Biochemist: A tryptophan stands out in this site on the target, a GIY-YIG nuclease family protein.
The target sequence: MTNIEYLQDFIGTAIKHLEEVRTNGVKKEISFTINCSDLEDFNYVDIRQSAKFKSIFDQLISASGPSLYWFEIVSETDTKKVIEALNNYKASERPKATPALKSNINYNSKVLYVGKVKGTFWGRLIQHLGFFKVNATQGLQLFYWAKDLSIELKVNVLEFDNNMADIMPIIEYAFAKRLQPLIGKHK
The starting binder: MRKEDLEKMERFFDAFARRDDDDDDDDAIDDLIAFVASLLGLSDDEMWDRFLEFMARLERERRNR

The predicted pose of the binder on its target:
Amino acid sequence: MTNIEYLQDFIGTAIKHLEEVRTNGVKKEISFTINCSDLEDFNYVDIRQSAKFKSIFDQLISASGPSLYWFEIVSETDTKKVIEALNNYKASERPKATPALKSNINYNSKVLYVGKVKGTFWGRLIQHLGFFKVNATQGLQLFYWAKDLSIELKVNVLEFDNNMADIMPIIEYAFAKRLQPLIGKHK
Amino acid sequence: MRKEDLEKMERFFDAFARRDDDDDDDDAIDDLIAFVASLLGLSDDEMWDRFLEFMARLERERRNR
Repeated sequence: MTNIEYLQDFIGTAIKHLEEVRTNGVKKEISFTINCSDLEDFNYVDIRQSAKFKSIFDQLISASGPSLYWFEIVSETDTKKVIEALNNYKASERPKATPALKSNINYNSKVLYVGKVKGTFWGRLIQHLGFFKVNATQGLQLFYWAKDLSIELKVNVLEFDNNMADIMPIIEYAFAKRLQPLIGKHK
Repeated sequence: MRKEDLEKMERFFDAFARRDDDDDDDDAIDDLIAFVASLLGLSDDEMWDRFLEFMARLERERRNR
């Protein structure tokens, strides 16, 4: 197979999978709210068994496939204060890795972050909450900076069929351009 | 957790931790989970479950020193 033939086959497959989503929609749609003031130090215990978070993780266990997700600020929190709090955390003594700030932040956006996973979103959520100990792994680290602002976040999750896993970067890019998240690597 | 499995898991997490990459690569963590799960004969969900339990236990031990 030539490289041009390979490209044509890849495009044909991508079109087929995109058409299936366009016609049938996503496999699953989940949303829930997290009050960041409810976060406790779950680094030494299983957050999934906590009274305040068990029902959230029970919902997510069934959505194990490739997923697009985004966090919306639904509290009355000033987005400039959100960015200031994140900057203060980044400048603290021993911060965990957090997503980059954008060079041109749309402060009118209520969307904090847009991301994707190949699977197991509940594990990625634990990283974003701040309870994942691998040094180089980025996450929002919400426990360490968002708790004191009493930020309320609506978390939206779209699960796709496994055949969409390789296409997810395109979907994430499209949503990041539409939603204009405050932080993340998209421009 | 068996000693052999623990040693394998620790080596892979140590290698991942040595990546000093400030640019978020969501695929890198997914790839690590899938790779270690394959080596241990676990599904991705089982690997996440065991990883979370392991890290929580290490943190409890660290705090009790």

Structural biologist: That is the target's Trp122, touched by Trp48 on the binder's third helix. The binder's acidic second helix faces the target's Lys116, Lys118 and Arg124. All structures and binding outcomes here are computed, not measured.

Biochemist: My colleague thinks the first candidate, isoleucine in place of Asp45 and tryptophan in place of Asp49, binds more poorly than the start. Is that the prediction?

Structural biologist: Yes, far more poorly. These third-helix aspartates made a hydrogen bond to the target's Thr120 and a salt bridge to its Arg48. Greasy replacements can do neither, which may be why no reliable binding arrangement emerges.

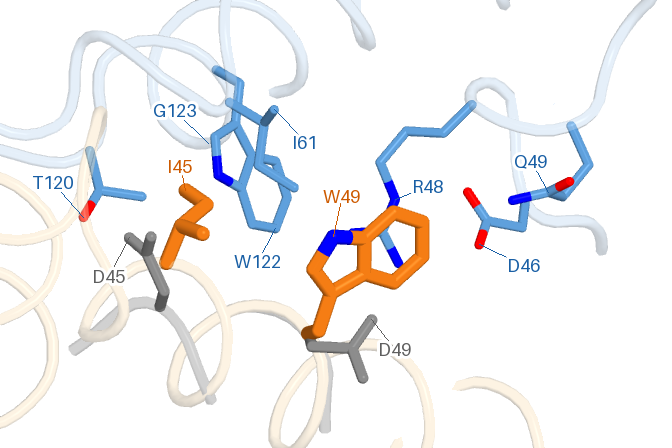
Isoleucine and tryptophan in place of Asp45 and Asp49, overlaid on the earlier pose near target Arg48 and Thr120, with old side chains gray, new ones orange and target residues blue. Each close-up shows one of several predicted models, with close polar atoms joined by dashes; the discussion ignores those that don't recur across predictions.

Biochemist: How does serine in place of Asp49, with isoleucine in place of Ala56, compare in affinity?

Structural biologist: It is predicted to outperform the start, and both swaps carry forward. Serine trades the salt bridge to target Arg48 for a hydrogen bond. Farther along the helix, alanine reached only the target's Tyr44, whereas isoleucine also covers Val45 and Asp46. That extra packing plausibly helps, though the swaps share the credit.

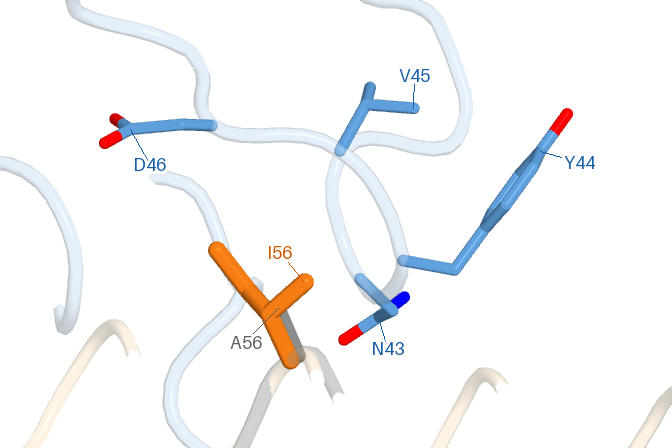
Isoleucine in place of Ala56, beside target Tyr44, Val45 and Asp46.

Biochemist: Give me a call on tryptophan in place of Asp30 and serine in place of Trp48: keep, cut or indifferent?

Structural biologist: Cut; predicted binding worsens. On the second helix, the new tryptophan finds the target's Gln127 and Phe132 but gives up a salt bridge to Arg124. Trp48 lay across the target's Thr120, Trp122, Gly123 and Phe132, and little serine reaches only Trp122. Either loss could matter.

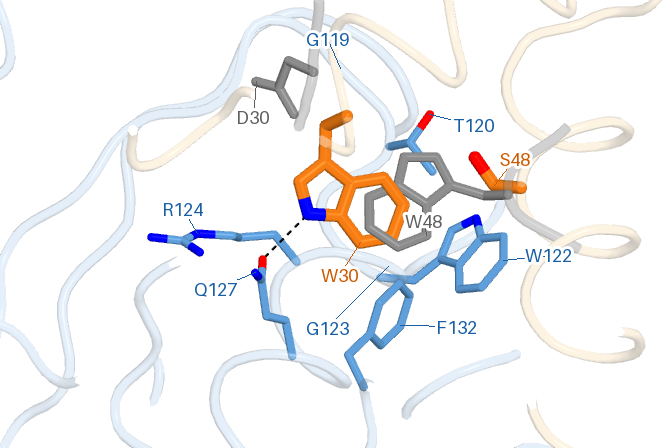
Tryptophan in place of Asp30 and serine in place of Trp48, near target Trp122, Arg124 and Phe132.

Biochemist: What would you expect from isoleucine in place of Asp23 and tyrosine in place of Leu52?

Structural biologist: Probably much stronger binding, so both join the best design so far. On the third helix, tyrosine keeps leucine's packing against target Arg48 and Ile126, adds Asp46, and hydrogen-bonds to the backbone of Val45 and Ile47. A ring with a polar tip seems well suited there.

Ile23, in the binder's loop, only grazes target Asn135 and Ala136, where aspartate had no lasting contact. However, the binder's Phe16, Arg19 and Asp25 gain contacts with that same target loop, so I cannot credit tyrosine alone.

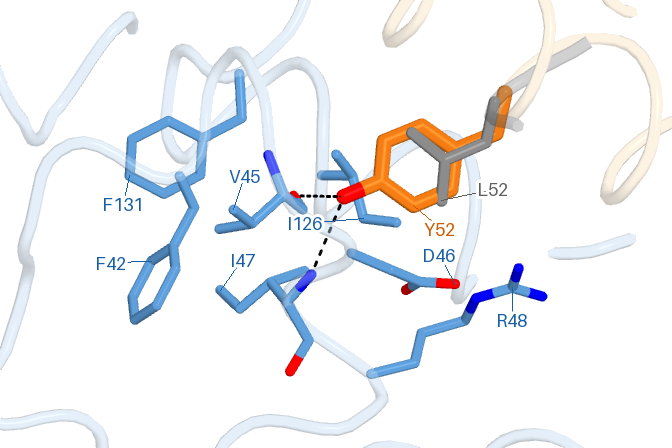
Tyrosine in place of Leu52, among target Val45, Ile47, Arg48 and Ile126.

Biochemist: Does asparagine in place of Asp26, with glycine in place of Arg62, bind more tightly than the best design so far?

Structural biologist: No, less tightly in the model. In the binder's loop, asparagine removes a like charge near target Glu172 and bonds to Gln127, which sounds helpful. Position 62 makes no lasting contact either way, but glycine may loosen the third helix. The recently gained contacts with the target's Asn135 and Ala136 also go.

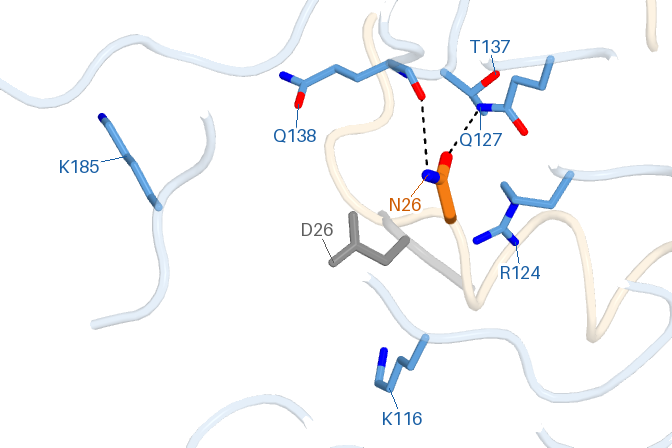
Asparagine in place of Asp26, near target Arg124 and Gln127.

Biochemist: Is my colleague right that leucine in place of both Asp30 and Glu59 weakens binding?

Structural biologist: Yes, greatly, by the prediction. Asp30 bonded to the backbone of target Lys118 and paired with Arg124; leucine merely rests on Val117. On the third helix, Leu59 adds target Tyr44 to its contact with Asn43. I suspect the lost charge pairing outweighs that.

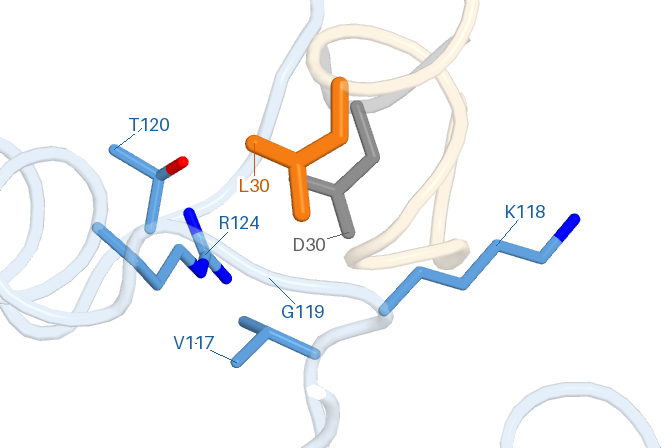
Leucine in place of Asp30, near target Val117, Lys118 and Arg124.

Biochemist: How do alanine in place of Ser49 and aspartate in place of Ile56 compare?

Structural biologist: That candidate is predicted to fall far short, with no dependable docking. Alanine cannot make serine's hydrogen bond to target Arg48. Aspartate puts a charge where isoleucine packed, beside the target's own Asp46, and repulsion may contribute.

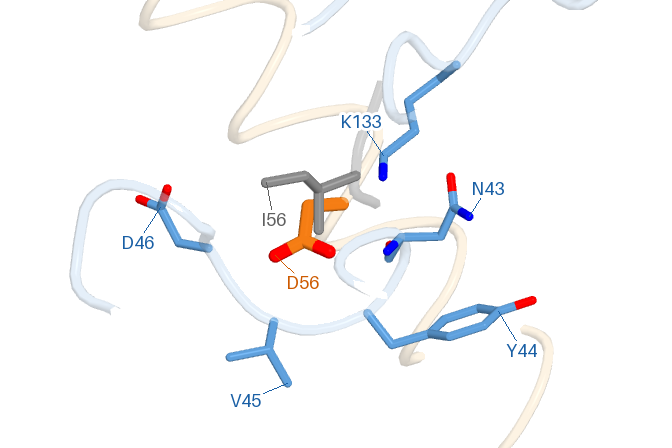
Aspartate in place of Ile56, near target Tyr44, Val45 and Asp46.

Biochemist: Your call on glutamate in place of Ala28 and asparagine in place of Asp44?

Structural biologist: Cut; computed binding worsens. Ala28, on the second helix, nestled against target Ala136, and the longer, charged glutamate finds no stable partner. Third-helix position 44 only brushes target Thr120 either way, so the lost close fit is the likelier cause.

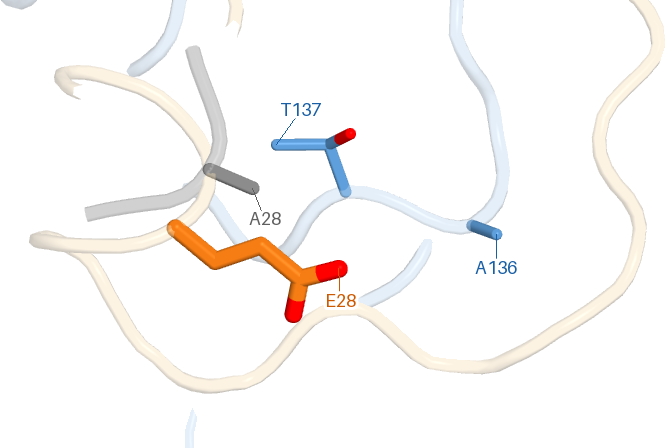
Glutamate in place of Ala28, near target Ala136 and Thr137.

Biochemist: What should isoleucine in place of Asp24 and serine in place of Asp45 do to binding?

Structural biologist: Probably weaken it. Loop position 24 leaves the target's Gln138 for Ala136, while the binder's Phe16 and Asp25 lose their hold on that alanine. Serine hydrogen-bonds to target Trp122 instead of Thr120. The new contacts apparently fail to repay the old.

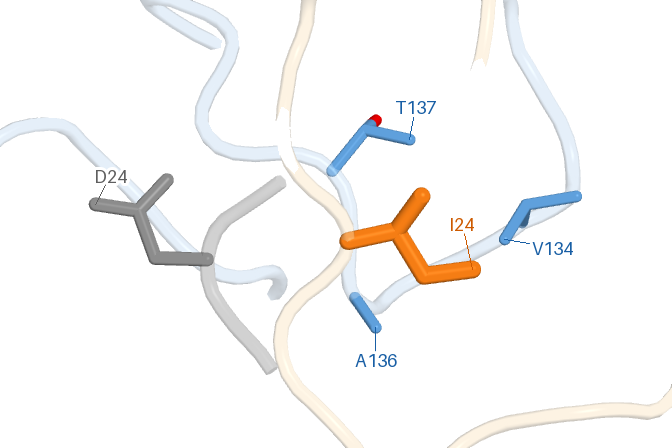
Isoleucine in place of Asp24, near target Ala136 and Thr137, with the old binder overlaid on the new pose.

Biochemist: Does glutamate in place of Asp25, with serine in place of Asp31, bind more tightly?

Structural biologist: No, far less tightly, as modelled. Asp25 used its backbone to bond with target Ala136 and Thr137; glutamate keeps the charge but moves to Gln138. On the second helix, serine forfeits the salt bridge to target Lys118 and gains nothing. Two polar anchors go together, so blame is hard to divide.

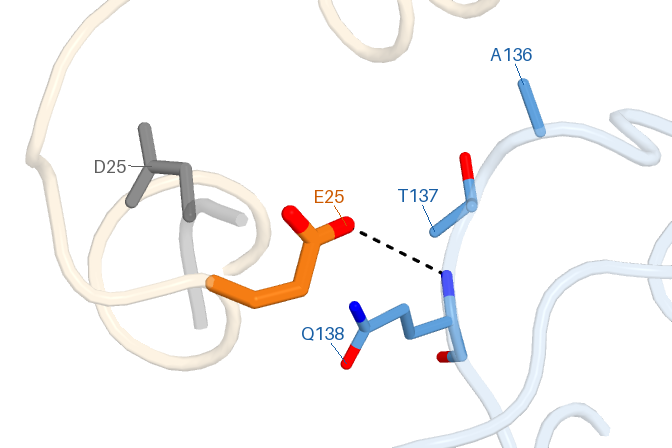
Glutamate in place of Asp25, near target Ala136, Thr137 and Gln138.

Biochemist: My colleague expects poorer binding with alanine in place of Met55 and leucine in place of Asn64. True?

Structural biologist: The prediction agrees. Both are on the third helix. Methionine lay against target Phe132, whereas alanine touches Lys133 instead, and position 64 has no lasting contact before or after. A flexible hydrophobic chain may simply cover that aromatic ring better.

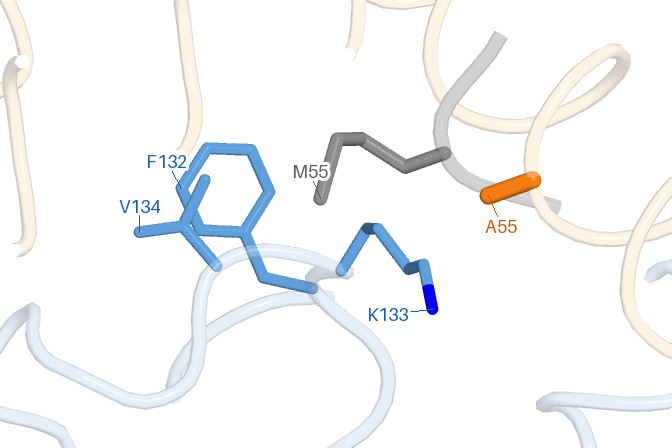
Alanine in place of Met55, near target Phe132 and Lys133.

Biochemist: Where does affinity stand with leucine in place of Phe51 and alanine in place of Glu53?

Structural biologist: It is predicted to fall short. On the third helix, leucine settles against target Phe132, which phenylalanine only skimmed. Alanine escapes a like charge near target Asp46 but loses a salt bridge to Arg48, which may have been worth more.

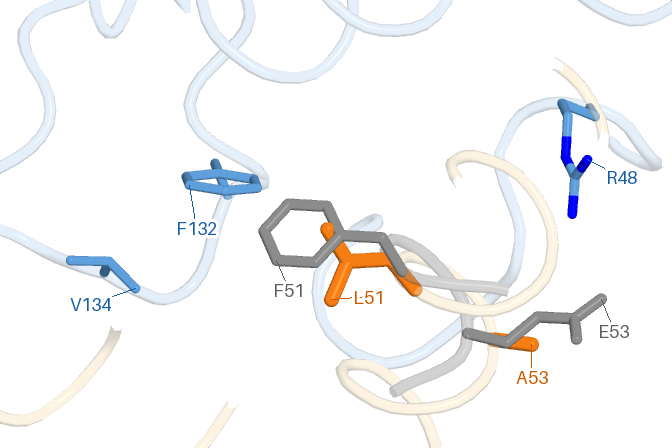
Leucine in place of Phe51 and alanine in place of Glu53, near target Arg48, Phe132 and Val134.

Biochemist: Keep or cut tryptophan in place of Ile23 and asparagine in place of Asp45?

Structural biologist: Cut; modelled binding drops. Tryptophan engages target Ala136 more closely than isoleucine did, and asparagine trades target Thr120 for hydrogen bonds to Ile61 and Trp122. Those contacts hardly explain the drop, though the binder's Phe16, Arg19 and Asp24 lose contacts elsewhere.

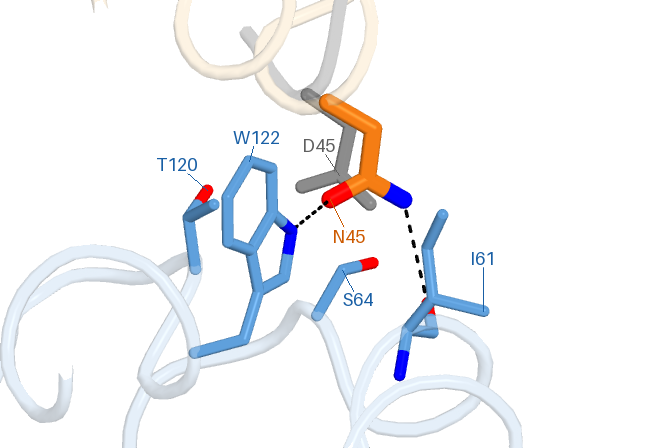
Asparagine in place of Asp45, near target Ile61, Thr120 and Trp122.

Biochemist: What do you expect from glutamate in place of Asp26 and threonine in place of Ala28?

Structural biologist: Probably weaker binding. Glutamate reaches the target's Tyr69 and Tyr113 and forms a salt bridge with Arg124, while staying near the like-charged Glu172. Threonine loses alanine's contact with target Ala136, as glutamate did at 28, suggesting that this spot prefers something small.

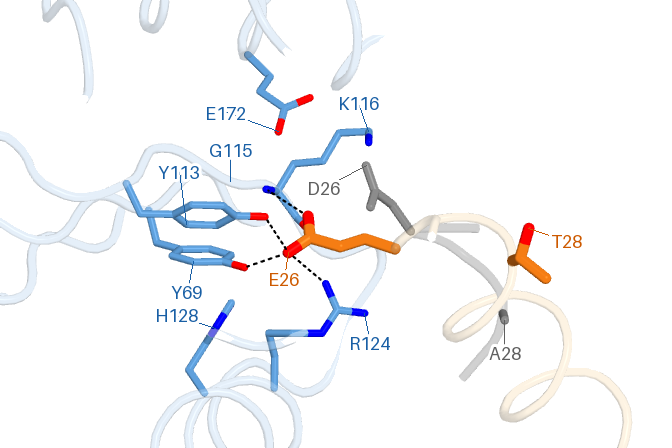
Glutamate in place of Asp26 and threonine in place of Ala28, with target Tyr69, Tyr113, Arg124 and Glu172.

Biochemist: Does proline in place of Asp30, with methionine in place of Phe51, tighten binding?

Structural biologist: No, it is predicted to be far looser. Methionine packs against target Phe132, but proline loses aspartate's bonds to Lys118 and Arg124 and may distort the second helix. Every replacement for Asp30 has sacrificed that salt bridge, though always alongside another swap.

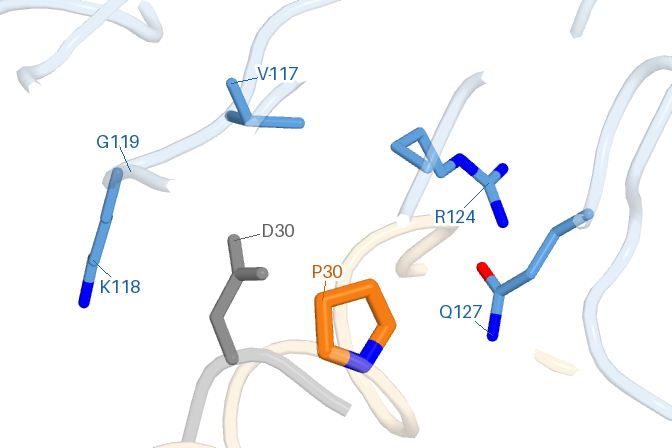
Proline in place of Asp30, near target Lys118, Arg124 and Gln127.

Biochemist: My colleague suspects that isoleucine in place of Met55 and asparagine in place of Ile56 bind more poorly. Do they?

Structural biologist: Yes, in the model. Ile55 extends from target Phe132 to Lys133 and Val134. Asn56 keeps target Tyr44 and bonds to the Val45 backbone, but gives up packing on Val45 and Asp46. Together with the aspartate result, that suggests position 56 favors a hydrophobic group.

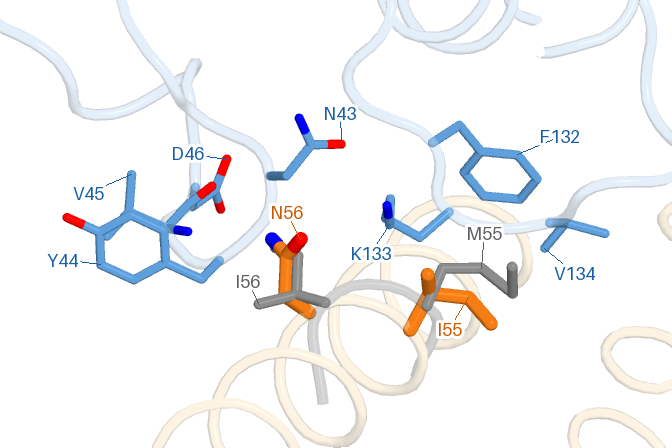
Isoleucine in place of Met55 and asparagine in place of Ile56, near target Tyr44, Val45 and Phe132.

Biochemist: How do aspartate in place of Ile23 and alanine in place of Asp45 compare?

Structural biologist: They are predicted to fall far short. The binder shifts, and Asp23 leaves the target's Asn135 and Ala136 to brush Lys185. Alanine cannot hydrogen-bond to target Thr120. Tyr52 is still present, so it apparently cannot make up for these changes.

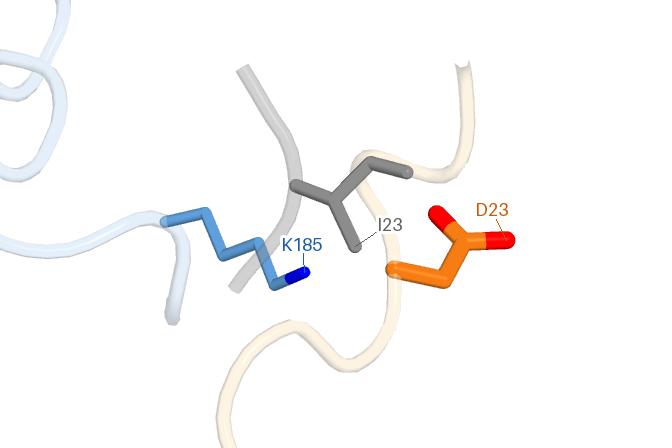
Aspartate in place of Ile23, near target Lys185, with the old binder overlaid on the new pose.

Biochemist: Which design is best overall?

Structural biologist: The one carrying Ile23, Ser49, Tyr52 and Ile56. It has a confidently modelled interface and is predicted to bind far better than the start.
Its sequence: MRKEDLEKMERFFDAFARRDDDIDDDDAIDDLIAFVASLLGLSDDEMWSRFYEFMIRLERERRNR

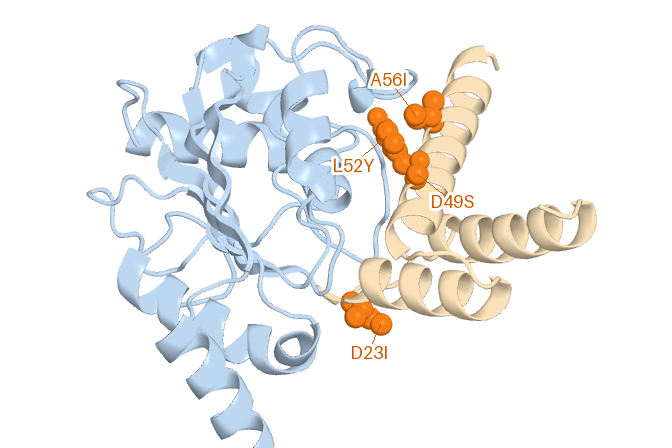
The final complex, with the target pale blue, the binder pale orange and the changed side chains as orange spheres.

Biochemist: So what does this target want?

Structural biologist: Swaps came in pairs, so single-position preferences are inferences. On the binder's third helix, the predictions favor a broad aromatic at 48 against target Trp122, tyrosine at 52 for packing and backbone bonds, and hydrophobic chains at 55 and 56 against Phe132 and Tyr44. They also favor aspartate at 45 for target Thr120, and serine at 49 and glutamate at 53 for Arg48.

On the second helix, they favor acids at 27, 30 and 31 facing the target's Lys116, Arg124 and Lys118, with a small residue at 28. The binder's loop does best with isoleucine at 23 and its aspartates at 24 to 26 intact. Its hold around target Ala136 looks fragile, slipping even after distant swaps.

The predictions argue against stripping the acidic anchors, shrinking Trp48, enlarging Ala28 or making position 56 polar, even when new contacts appear in exchange.